# Shaping an antibody interface against a DUF2846 protein

The starting design was an antibody Fv that sat across strands and loops of its target, a DUF2846 domain-containing protein from Myxococcota.

Target sequence: MRLRVSFEKPGFFLNAPRLLVRLDGRTLFDGSFKEGFDVSLDVQPGRHVIETFIGPRPDFARTQRIELALTTEGGYRDVPAVEARLRYSRLTGNFERKASLSTRV

Starting design: VH: QVQLVQSGAEVKKPGASVKVSCKASGYTFPDDLMHWVRQAPGQGLEWMGYINLGSGLAKYAQNFQDRVTMTRDTSISTAYMELSRLRSDDTAVYYCARENPELGIQAFPYWGQGTTVTVSS VL: DIVMSQSPSSLSASVGDRVTITCKSSQSDNLVVVSFTQYAWYQQKPGKSPKLLIYWTSTRFSGVPDRFSGSGSGTDFTLTISSLQPEDFATYYCQQSDDDSTFGQGTKLEIK

All structures were modelled, and every binding outcome is a prediction drawn from them rather than a measurement. The prefixes H: and L: mark the binder's heavy and light chains, each numbered sequentially; unprefixed residues are the target's.

CDR-H3 paired its backbone with Ala61 and Thr63, and CDR-L1 with Glu67, Ala69 and Thr71. CDR-H2 covered Leu91 and Thr92, while acidic side chains met Arg62, Arg97 and Lys98. Each trial was compared with the parent sequence, the best design up to that point.

## Trial 1

Changing H:serine 55 to valine and L:glutamine 38 to lysine was predicted to weaken binding. H:Ser55 had lacked a stable partner, whereas L:Gln38 had hydrogen-bonded to Glu67. The variant could not be placed reliably, so the cause remained unclear.

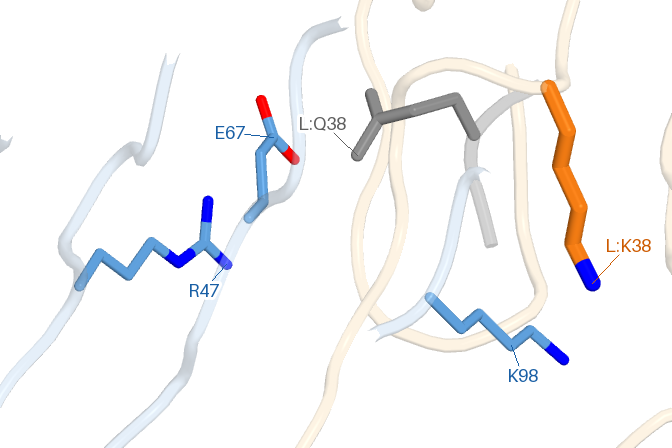
L:glutamine 38 (gray) to lysine (orange), with target residues Arg47, Glu67 and Lys98 in blue. Dashes in these pictures mark polar contacts in a single prediction; a bond that most other predictions lack is treated as absent in the text.

## Trial 2

With H:proline 101 to leucine and L:serine 35 to glutamine, the design outperformed the parent sequence in silico and replaced it. H:Leu101 kept proline's contacts with Arg62 and Thr63. The longer L:Gln35 gave up a hydrogen bond to Glu67 but reached Ile66 and Leu68. That added packing may have outweighed the loss of H:Asp31's salt bridge to Arg62.

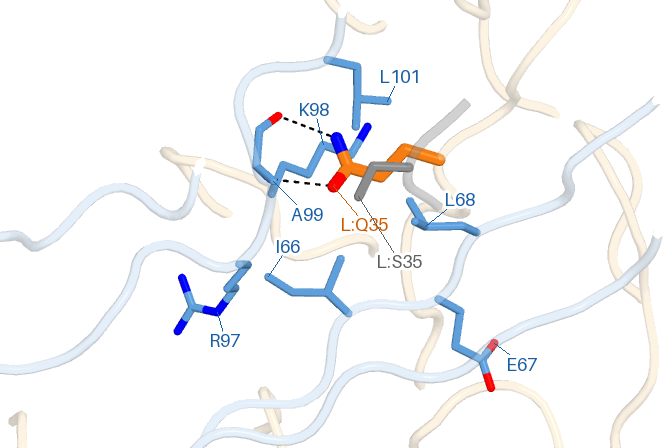
L:serine 35 to glutamine, among Ile66, Leu68, Lys98 and Ala99.

## Trial 3

Substituting H:leucine 101 to tyrosine and L:aspartate 99 to leucine had a strongly negative predicted effect. No dependable pose emerged. Removing a like charge near Glu96 might seem helpful, but tyrosine may have been too bulky beside Arg62.

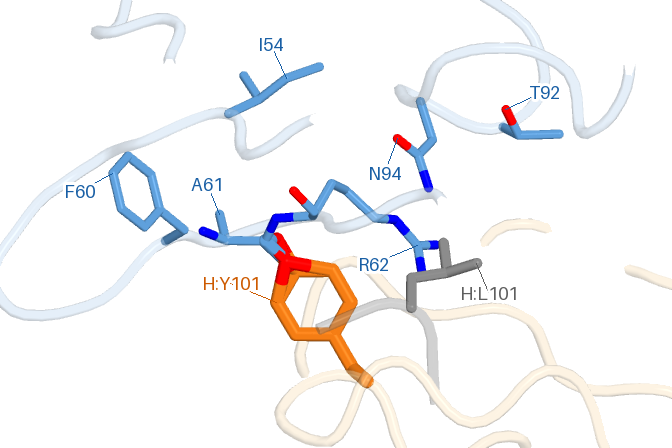
H:leucine 101 to tyrosine, near Phe60, Arg62 and Thr92.

## Trial 4

The pair H:glutamate 102 to arginine and L:valine 32 to glycine was predicted to strengthen binding and was kept. Reversing the charge gave H:Arg102 a salt bridge with Asp59, although later models lacked it. L:Gly32 shed packing against Pro80 and Thr103 yet retained the backbone bond to Thr71, suggesting that the side chain was dispensable.

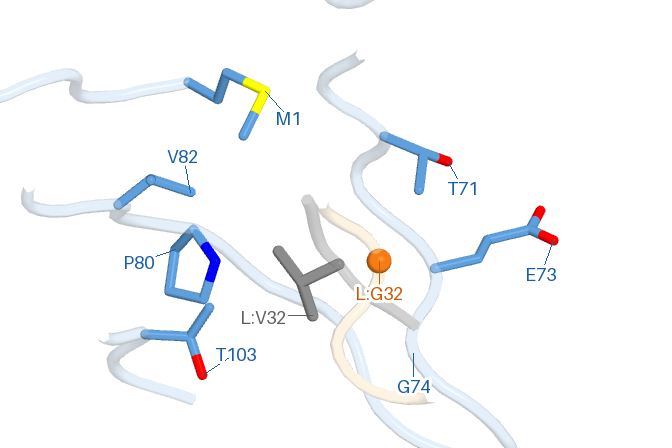
L:valine 32 to glycine, near Thr71, Pro80 and Thr103.

## Trial 5

A variant carrying H:leucine 33 to isoleucine and L:glycine 32 to alanine underperformed in silico. H:Ile33 still rested against Thr92, and L:Ala32 added contact with Thr103, so the contacts did not explain the decline.

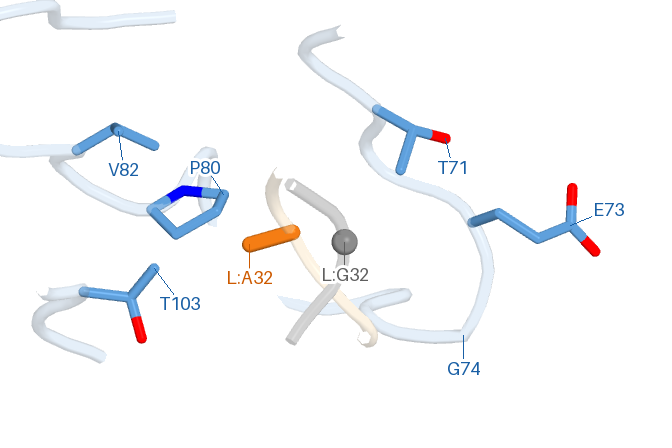
L:glycine 32 to alanine, beside Thr71 and Thr103.

## Trial 6

For H:alanine 58 to glutamate with H:glutamate 99 to aspartate, the predicted effect was negative. H:Glu58, like alanine, only grazed Leu91. H:Asp99 lost the salt bridge to Arg97, probably because aspartate is one methylene shorter. Heavy-chain contacts with Thr63 and Thr92 also thinned.

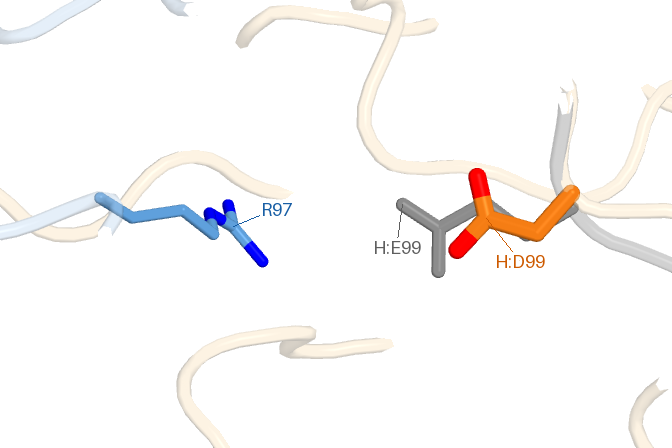
H:glutamate 99 to aspartate, with Arg97.

## Trial 7

Changing L:glycine 32 to leucine and L:glutamine 35 to asparagine was predicted to weaken binding greatly. Without a trustworthy pose, explanations were tentative: leucine may have crowded the backbone pairing at Thr71, or the shorter amide may have missed Leu68 and Ala99.

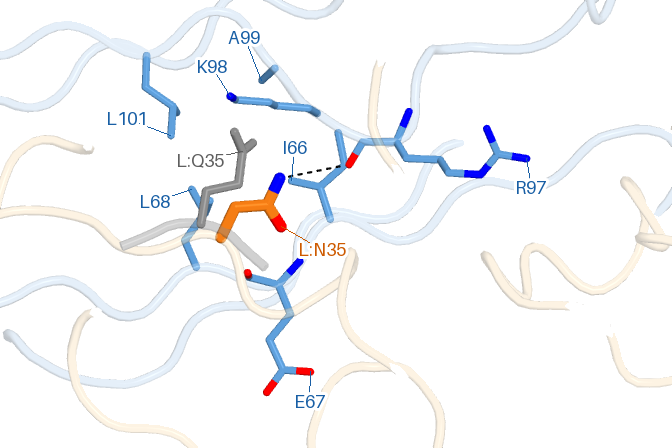
L:glutamine 35 to asparagine, near Leu68, Lys98 and Ala99.

## Trial 8

Together, L:tryptophan 56 to serine and L:aspartate 98 to glutamine underperformed by a wide margin in silico. They removed the ring lying against Arg65 and the charge paired with Lys98. Either loss could have mattered, and the variant's position was uncertain.

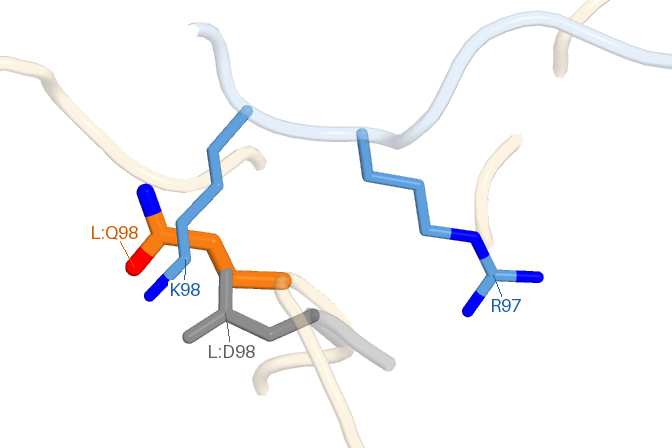
L:aspartate 98 to glutamine, with Arg97 and Lys98.

## Trial 9

The substitutions H:glutamine 106 to asparagine and L:phenylalanine 36 to leucine had a positive predicted effect and entered the parent sequence. H:Asn106 still hydrogen-bonded to Gln64 and exchanged a bond to the Arg65 backbone for one to Arg97. L:Leu36 preserved the backbone pairing and packed against Arg47, Glu67 and Ala69, where the parent's phenylalanine had packed only against Ala69. Either smaller residue may have fitted better.

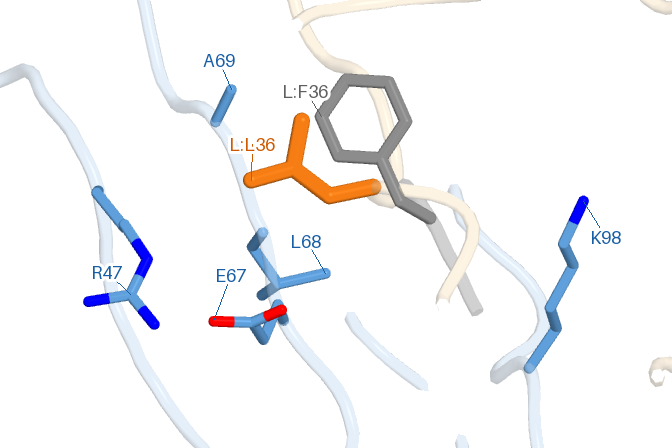
L:phenylalanine 36 to leucine, among Arg47, Glu67 and Ala69.

## Trial 10

Combining H:arginine 102 to tryptophan with L:glutamine 35 to glycine was predicted to weaken binding sharply. No convincing placement was found. Glycine could not supply glutamine's packing against Ile66, Leu68 and Lys98, and tryptophan may have fitted poorly beside Ala61.

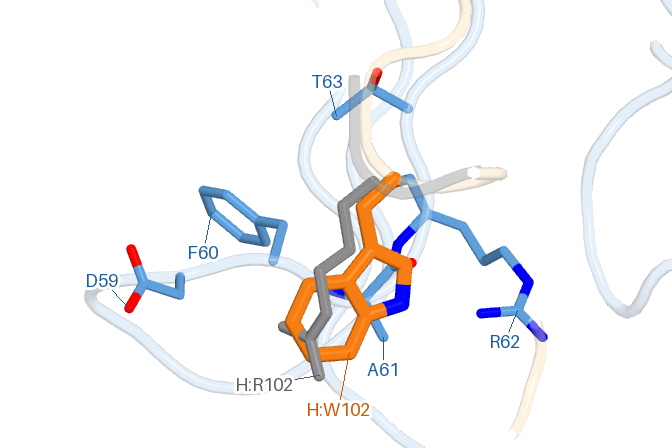
H:arginine 102 to tryptophan, overlaid on the earlier design's pose, near Asp59, Ala61 and Thr63.

## Trial 11

The predicted effect of H:asparagine 52 to histidine and L:serine 97 to glutamate was strongly negative. H:His52 lay against Leu91 and Thr92 but lost asparagine's hydrogen bond to the Leu91 backbone, and heavy-chain contacts with Arg62 fell away. L:Glu97 gained a salt bridge to Arg97, which apparently did not compensate.

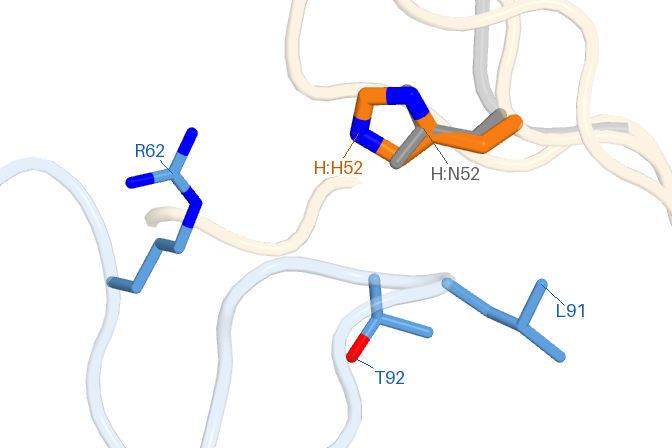
H:asparagine 52 to histidine, near Arg62, Leu91 and Thr92.

## Trial 12

With H:aspartate 31 to glutamine and H:asparagine 106 to tryptophan, the design underperformed in silico. H:Gln31 lost a backbone hydrogen bond to Arg62. H:Trp106 leaned on Gln64 and Arg97 without hydrogen-bonding to them, so bulk may have been a poor replacement for polar contact.

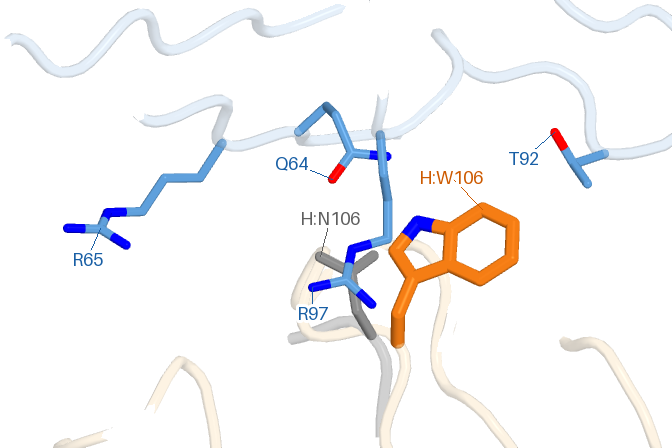
H:asparagine 106 to tryptophan, with Gln64 and Arg97.

## Trial 13

Substituting L:glutamine 35 to tyrosine and L:leucine 36 to lysine was predicted to weaken binding substantially. L:Tyr35 lost Leu68 and the Arg97 backbone, while L:Lys36 lost Arg47 and Ala69. Backbone pairing with Glu67 and Ala69 also disappeared, suggesting that CDR-L1 had loosened from the strand.

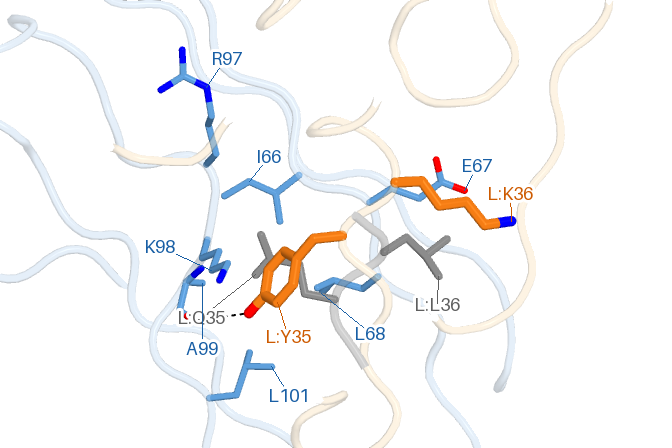
L:glutamine 35 to tyrosine and L:leucine 36 to lysine, near Ile66, Glu67, Leu68 and Lys98.

## Trial 14

A design with H:serine 55 to asparagine and H:leucine 103 to glutamate outperformed the parent sequence in silico and was carried forward. Serine had only brushed Leu91, whereas H:Asn55 hydrogen-bonded to the backbones of Arg90 and Leu91. H:Glu103 lost a backbone bond to Thr63. The amide's longer reach plausibly helped, but neither substitution was tested alone.

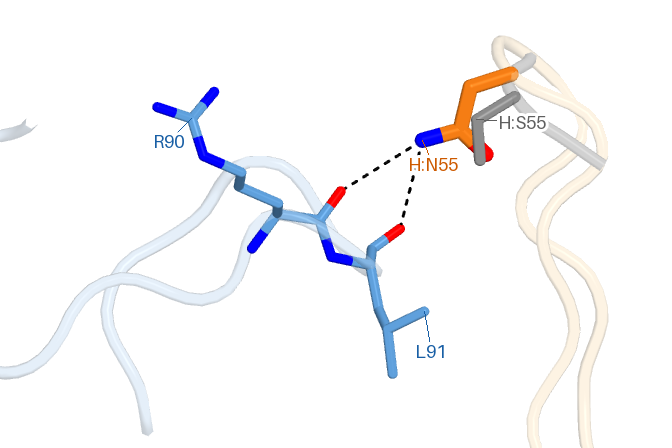
H:serine 55 to asparagine, beside Arg90 and Leu91.

## Trial 15

For H:asparagine 106 to glycine with L:valine 34 to threonine, the predicted effect was roughly neutral, and the parent sequence stayed. H:Gly106 lost the hydrogen bonds to Gln64 and Arg97. L:Thr34 still paired with Ala69 but left Leu101. New heavy-chain contacts with Phe60, Thr63 and Leu91 may have offset these losses.

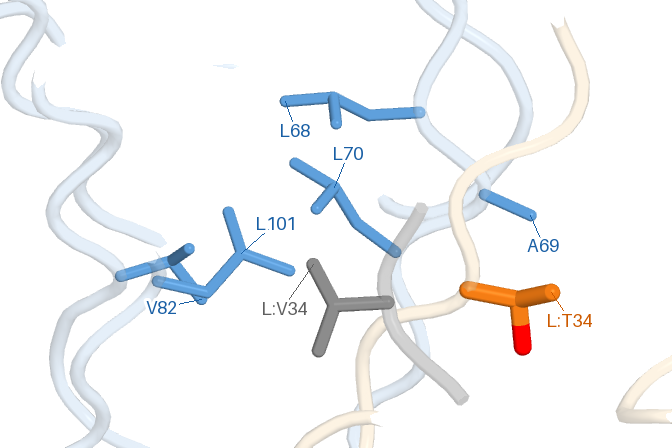
L:valine 34 to threonine, near Ala69 and Leu101.

## Trial 16

Pairing H:asparagine 106 to tyrosine with L:valine 34 to threonine gave a design that underperformed severely in silico. It differed from the previous variant only in having tyrosine instead of glycine, which implicated the ring. H:Tyr106 contacted Gln64 and Arg97, but H:Leu101 lost its backbone pairing with Thr63, as though the bulk had displaced CDR-H3.

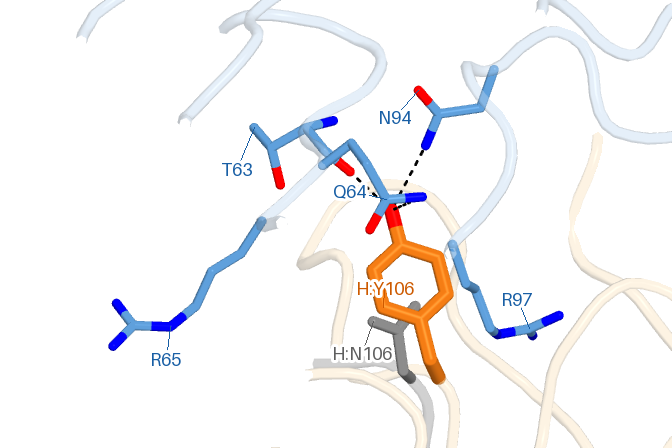
H:asparagine 106 to tyrosine, near Thr63, Gln64 and Arg97.

## The final design and what the target wants

The best design came from trial 14 and accumulated the substitutions of trials 2, 4, 9 and 14. It far outperformed the start in silico, although its interface was modelled with only moderate confidence.

Final design: VH: QVQLVQSGAEVKKPGASVKVSCKASGYTFPDDLMHWVRQAPGQGLEWMGYINLGNGLAKYAQNFQDRVTMTRDTSISTAYMELSRLRSDDTAVYYCARENLREGINAFPYWGQGTTVTVSS VL: DIVMSQSPSSLSASVGDRVTITCKSSQSDNLGVVQLTQYAWYQQKPGKSPKLLIYWTSTRFSGVPDRFSGSGSGTDFTLTISSLQPEDFATYYCQQSDDDSTFGQGTKLEIK

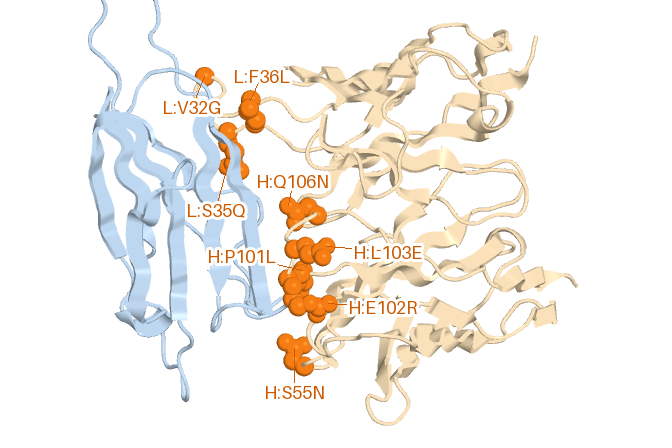
The final complex, with the target pale blue, the binder pale orange and side chains that differ from the start as orange spheres.

The predictions favor a binder that pairs backbones with the target's strands, through H:Leu101 at Thr63, L:Leu36 at Glu67 and L:Val34 at Ala69, with medium-sized aliphatic side chains adding packing. They favor amides within reach of the target's backbone: H:Asn52 and H:Asn55 at the Leu91 loop, and L:Gln35 at Arg97 and Ala99. Acidic partners for Arg97 and Lys98 are also favored, as H:Glu99 and L:Asp98, along with L:Trp56 against Arg65 and small residues such as H:Asn106 and L:Gly32.

The predictions disfavor aromatic bulk in place of H:Asn106. Less certainly, because substitutions came in pairs, they disfavor rings replacing H:Asn52, H:Leu101, H:Arg102 or L:Gln35, and shortening H:Glu99 or L:Gln35.